A minibinder against ribosomal protein uL24

The surface covered by the binder was a lysine-rich stretch of strands, with adjoining loops and a short helical segment, on large ribosomal subunit protein uL24 from Lacticaseibacillus casei. Every structure and binding outcome here was computed, and none was measured.

Target sequence: MKFKTGDKVRVMRGKDAGKEGQITKVLKDADKVVVEGINMIKKHQKPNNANPQGGIIDKEAPIHVSNVMLLDPDTNKPTRIGSEVKDGNKVRIAKKSGTAIDK

Starting binder, 81 residues: EKYVEIFFDYLNKKGGIELSEEQYESVKKDLIKIKNKYKNGKISKEEAIKRLKEIYEIYGDAEDEEGAKDADFIAKLVLEQ

In the starting model, the loop after the binder's first helix lay along target residues 41 to 44. The second helix met the target's Lys32 and Asn39, and the third reached its Leu27, Asp29, Lys59 and Pro62. Each design was made from the best design so far, and substitutions always refer to the binder.

1. The predicted interface after E18P and E57L was far less stable than at the start. Binder Glu18 had paired its backbone with target Lys42 and hydrogen-bonded to His44, while Glu57, in the third helix, made a backbone bond to target Lys59. The variant could not be placed reliably. Proline lacks an amide hydrogen and may have disrupted the pairing, although E57L was not tested separately.

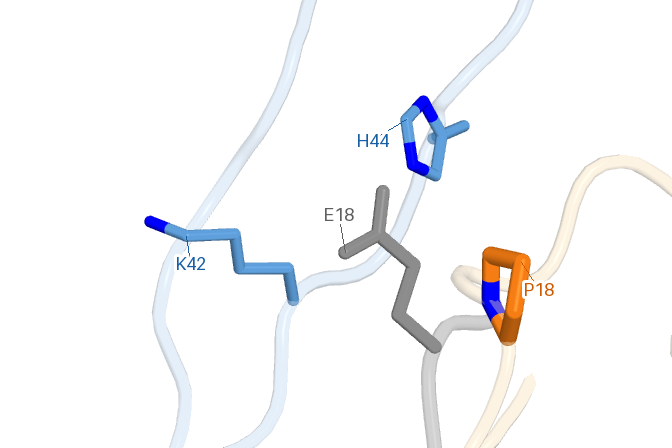
E18P laid onto the earlier pose beside target Lys42 and His44, with the old side chain gray, the new one orange and target residues blue. In every panel, a dashed line is a polar contact in that particular model; some don't hold up in repeat predictions, and the text doesn't count them.

2. In terms of predicted binding, E47L and R51F made the binder inferior to the starting design. Both sites lay in the third helix near target Asp29, which faced a like charge in Glu47 and formed a salt bridge with Arg51. No dependable binding arrangement emerged, suggesting that relief from repulsion did not compensate for the lost ion pair.

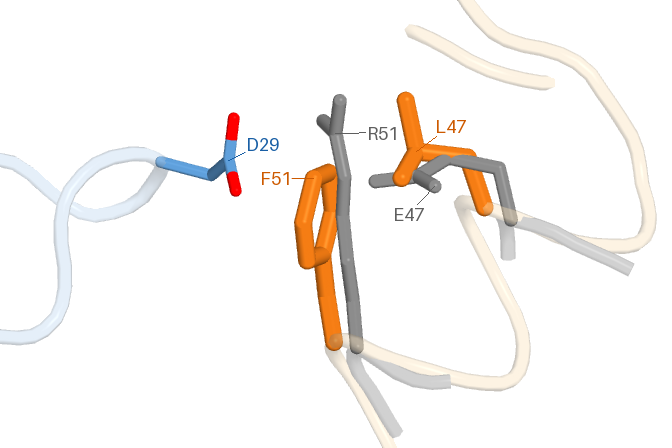
R51F and E47L with target Asp29.

3. The E57K and E63Q variant was predicted to be much less able to bind. Binder Glu57 had bonded to target Lys59 through its backbone, and the loop residue Glu63 only grazed target Gln45. Those contacts do little to explain why the binder's position became uncertain, though losing negative charge near a lysine-rich surface may have mattered.

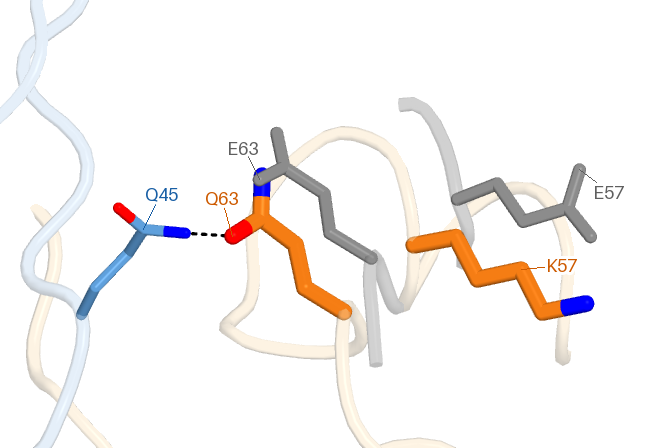
E57K and E63Q with target Gln45.

4. After Q23E and Y59V, the modelled interface was much less stable, with no well-defined orientation. Binder Gln23, in the second helix, had hydrogen-bonded to target Asn39, and Tyr59, in the third, had rested against target Ile41, Ala61 and Pro62. Valine may have been too small for that nonpolar patch, but either substitution could have been responsible.

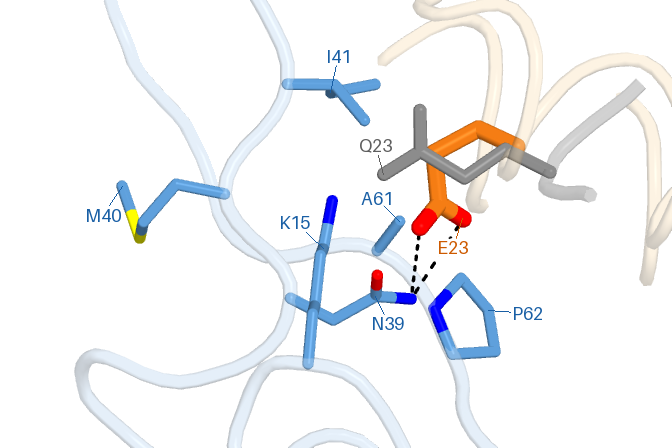
Q23E with nearby target residues, including Asn39 and Ile41.

5. For binding the target, I58D and D61E were predicted to give an inferior binder. Ile58 of the third helix had packed against target Leu27 and Pro62, with a backbone bond to Lys59, while the loop residue Asp61 touched target Gln45. The variant found no convincing placement. A carboxylate is costly to bury against nonpolar side chains, making I58D the likelier cause.

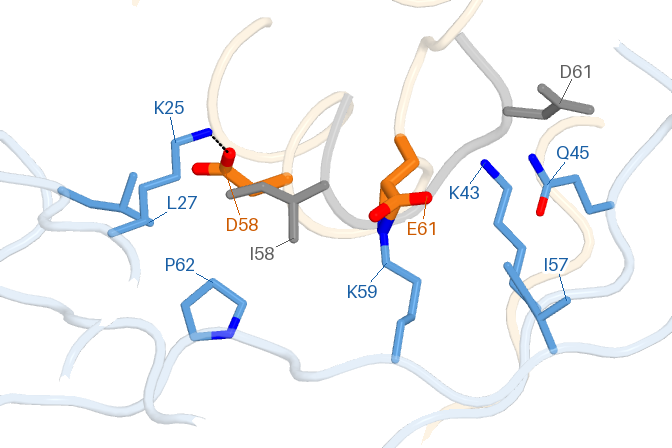
I58D and D61E with target residues including Leu27, Gln45 and Pro62.

6. The K29E and D64S variant was expected to bind about as well as the starting design, which remained the best design so far. Binder position 29, in the second helix, made no lasting contact as lysine or glutamate, and loop position 64 merely brushed target Asn48 before and after. Binder Ile58 gained a backbone bond to target Lys43, with no evident benefit.

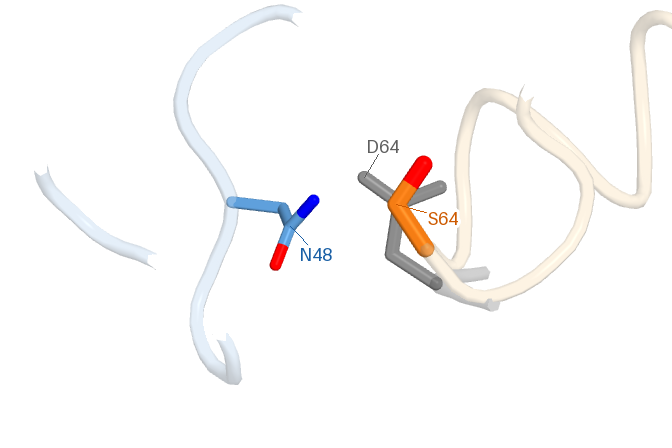
D64S beside target Asn48.

7. With I58R alone, the computed interface was far less stable. The binder lost the isoleucine that had sat against target Leu27 and Pro62, and its placement became unreliable. Together with the aspartate variant, this suggested that the site needed a nonpolar side chain and suited neither sign of charge.

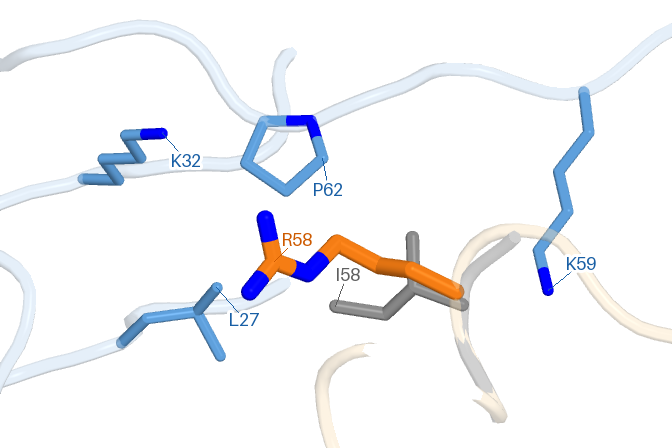
I58R laid onto the earlier pose, with target Leu27, Lys32, Lys59 and Pro62.

8. In predicted binding, I17Y and E57W left the binder far behind the starting design. The loop residue Ile17 had leaned on target Lys43, and Glu57 had supplied its backbone bond to target Lys59. The model settled on no clear arrangement, perhaps because the large rings crowded the interface. Leucine, lysine and tryptophan at binder position 57 had now all fared badly, though always with a second substitution.

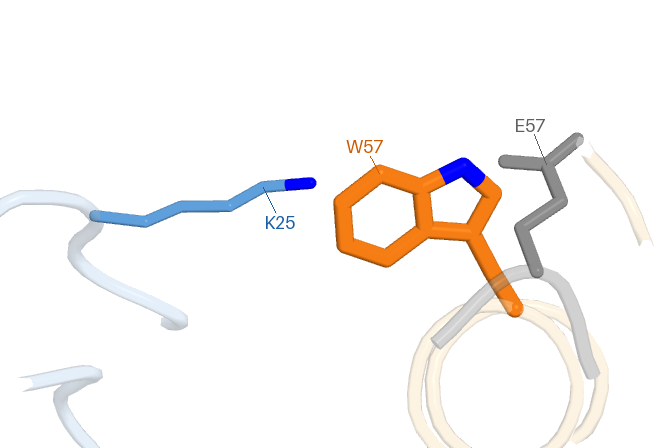
E57W beside target Lys25.

9. The Q23D and D61G variant was predicted to be better able to bind, and both substitutions were carried forward. Binder Asp23 kept the hydrogen bond to target Asn39, while Gly61 gave up the contact with Gln45. Binder Ile58 now reached target Val34 and Glu63 formed a salt bridge with Lys43, although binder Glu54 came close to the like charge of target Asp29. The backbone pairing of binder Lys14 with target Lys46 disappeared, as did the packing of Glu18 on Lys42 and of Leu19 on Ile41. A more flexible loop may have let the binder resettle, but neither substitution was isolated.

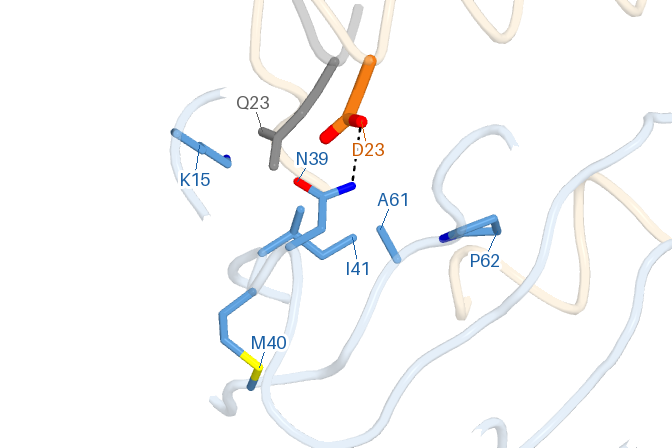
Q23D with nearby target residues, including Asn39 and Ile41.

10. The modelled interface after E54K and Y59I was more stable, making this the best design so far. In the third helix, Glu54 had touched target Leu27 and sat near Asp29, whereas Lys54 removed that like-charge pairing and hydrogen-bonded to the backbone of target Val26. Binder Ile59 lost the tyrosine's contact with target Ala61, but kept Pro62 and added a backbone bond to Lys59. Binder Ile17 also reached target Ile41 and Ser26 made a backbone bond to Lys32, while the new Val34 contact and Lys43 salt bridge lapsed. Either substitution could have supplied the gain.

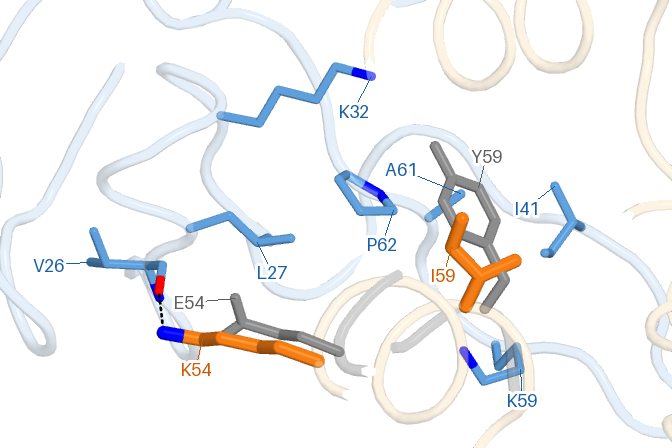
Y59I and E54K with target residues including Val26, Leu27, Lys59 and Pro62.

11. In terms of expected binding, G16A and E18D were far inferior to the best design so far, and gave no trustworthy placement. Binder Gly16 and Glu18 had paired their backbones with target His44 and Lys42, respectively, and Glu18 also packed and hydrogen-bonded against His44. Alanine may have restricted a loop shape available to glycine, and aspartate may have been too short to lie against the histidine.

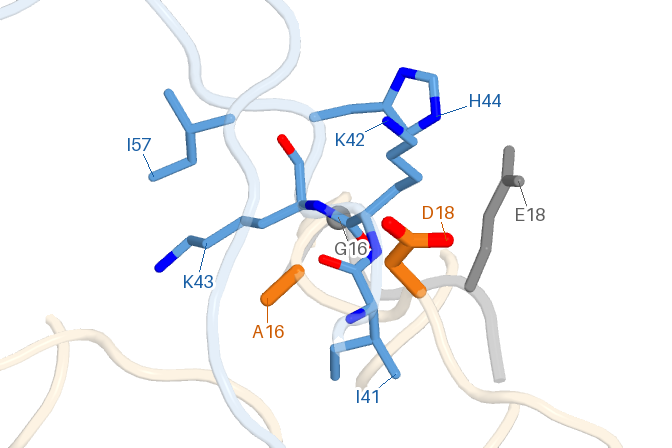
E18D and G16A laid onto the earlier pose, with target residues including Lys42 and His44.

12. The I17V and E47A variant was predicted to be far less able to bind. Binder Val17 still touched target Lys43 but no longer reached Ile41, and Ala47 removed the like charge near target Asp29 without making a contact of its own. The lost packing may have mattered, or Glu47 may have helped the binder's own fold. Such small contact changes did not fully explain so large a decline.

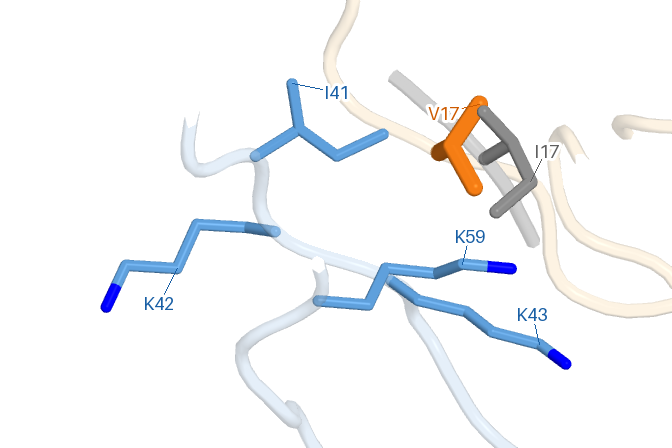
I17V with target Ile41, Lys42, Lys43 and Lys59.

13. After G60A, the predicted interface was more stable, and the substitution was kept. Binder position 60, at the end of the third helix, made the same backbone bond to target Lys43 as before, so contacts did not explain the gain. Alanine favors a helix more than glycine does and may have steadied this segment.

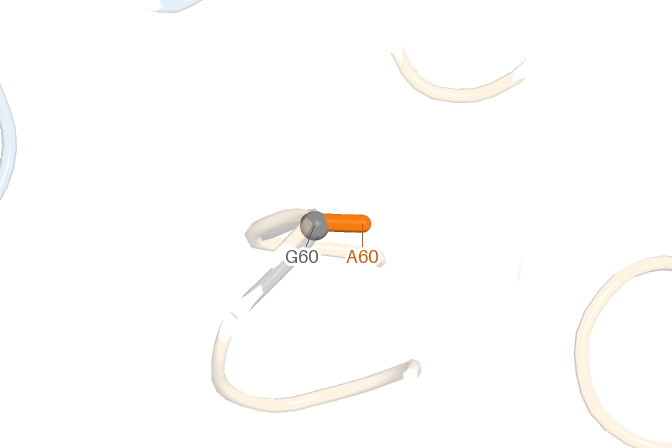
G60A, with no target residue close enough to be drawn.

14. For binding the target, I59F and E63S were computed to be much worse than the best design so far. Binder Ile59 had packed on target Pro62 and bonded through its backbone to Lys59, while Glu63 lightly touched target Lys25. The variant had no secure orientation. Tyrosine had been accommodated at position 59 earlier, so ring size alone was an incomplete explanation, and the lost negative charge may have contributed.

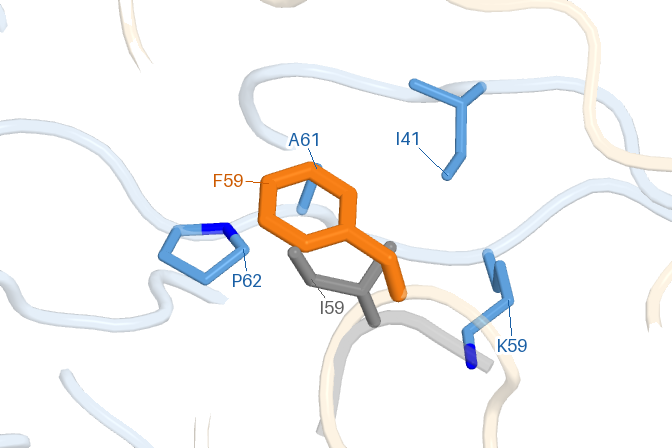
I59F with target Ile41, Lys59, Ala61 and Pro62.

15. The K54R and I55H variant was expected to bind better and became the best design so far. Binder Arg54 retained the bond to the target's Val26 backbone and added packing against Leu27. Its neighbor Ile55 had only skimmed Leu27, whereas His55 packed on Leu27 and Asp29 and hydrogen-bonded to the latter. Binder Lys33 also bonded to the backbone of Asp29, while Arg51 lost its salt bridge there and Glu47 its unfavorable approach. Both new side chains combine flat surfaces with hydrogen-bond donors, which plausibly suited this mixed patch.

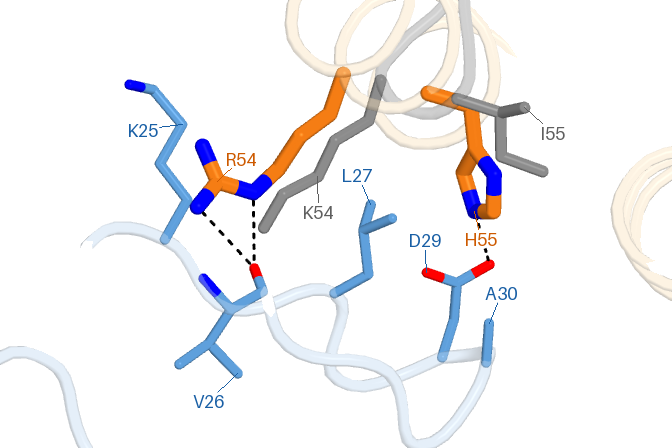
K54R and I55H with target residues including Val26, Leu27 and Asp29.

16. The computed interface after E18D and D23P was far less stable, and the binder's location was uncertain. Binder Glu18 had paired with target Lys42 and packed on His44, and Asp23 had hydrogen-bonded to target Asn39. Aspartate shortened the reach of position 18, while proline removed the polar side chain at 23 and may have distorted the second helix.

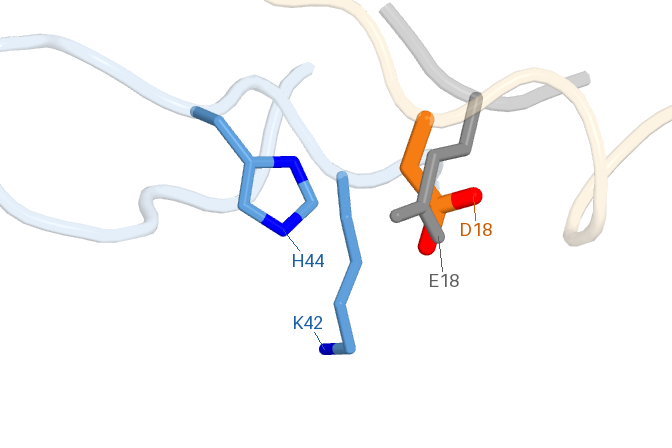
E18D laid onto the earlier pose, with target Lys42 and His44.

17. In predicted binding, G16H and R54Y fell far below the best design so far. Binder Gly16 had held target His44 through backbone bonds, and Arg54 had engaged target Val26 and Leu27. No reliable arrangement replaced these contacts. Histidine, like alanine, may have constrained the loop, and tyrosine lacked the flexible, positively charged reach of lysine or arginine.

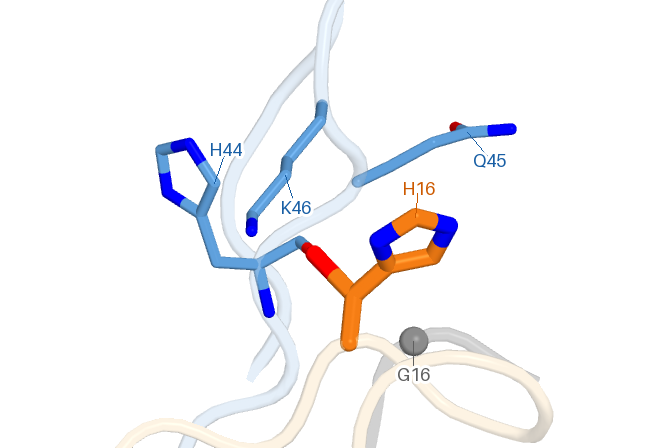
G16H with target His44, Gln45 and Lys46.

18. The E18P and D23P variant was predicted to be much less able to bind and could not be positioned with confidence. The prolines replaced the binder residues that had met target Lys42, His44 and Asn39. Both proline and aspartate at position 18 had accompanied large losses, consistent with a need for backbone pairing and a long side chain, though neither was tested alone.

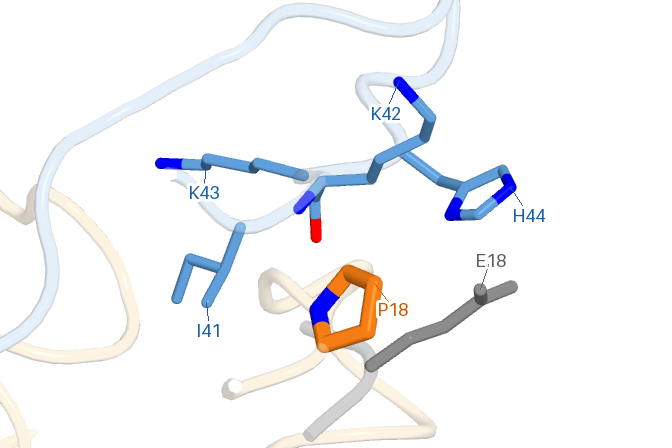
E18P laid onto the earlier pose, with target residues including Lys42 and His44.

The best design overall was design 15, which carried Q23D, E54R, I55H, Y59I, G60A and D61G. Its interface was modelled with confidence, and it was predicted to bind far better than the start.

Final sequence: EKYVEIFFDYLNKKGGIELSEEDYESVKKDLIKIKNKYKNGKISKEEAIKRLKRHYEIIAGAEDEEGAKDADFIAKLVLEQ

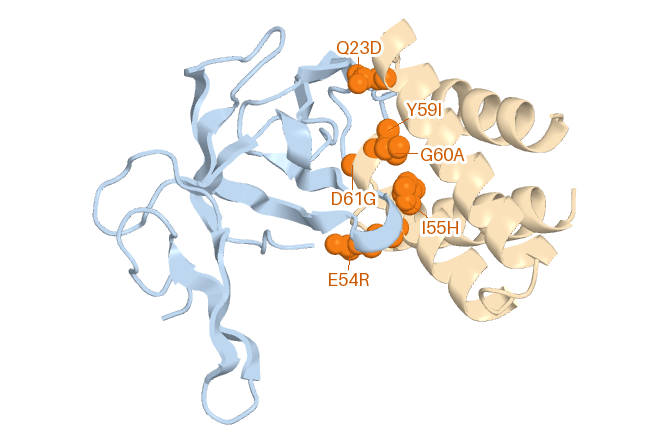
The final complex, with the target pale blue, the binder pale orange and side chains that differ from the start as orange spheres.

The predictions favored a binder that kept Gly16, Ile17 and Glu18, pairing its backbone with target Lys42 and His44 and packing against Ile41 and Lys43. In the third helix they favored nonpolar isoleucines at 58 and 59 against target Pro62, with Ile58 also covering Leu27, followed by alanine at 60 and glycine at 61. Near target Val26, Leu27 and Asp29, they favored side chains that could both pack and donate hydrogen bonds, as Arg54 and His55 did. Polar support came from binder Asp23 at target Asn39, Ser26 and Asp30 at Lys32, and Glu63 at Lys25.

The clearest thing to avoid was charge at binder position 58. On the weaker evidence of paired substitutions, the predictions also disfavored changing the loop at 16 to 18, placing proline at 23, or replacing Glu47, Glu57 or Glu63.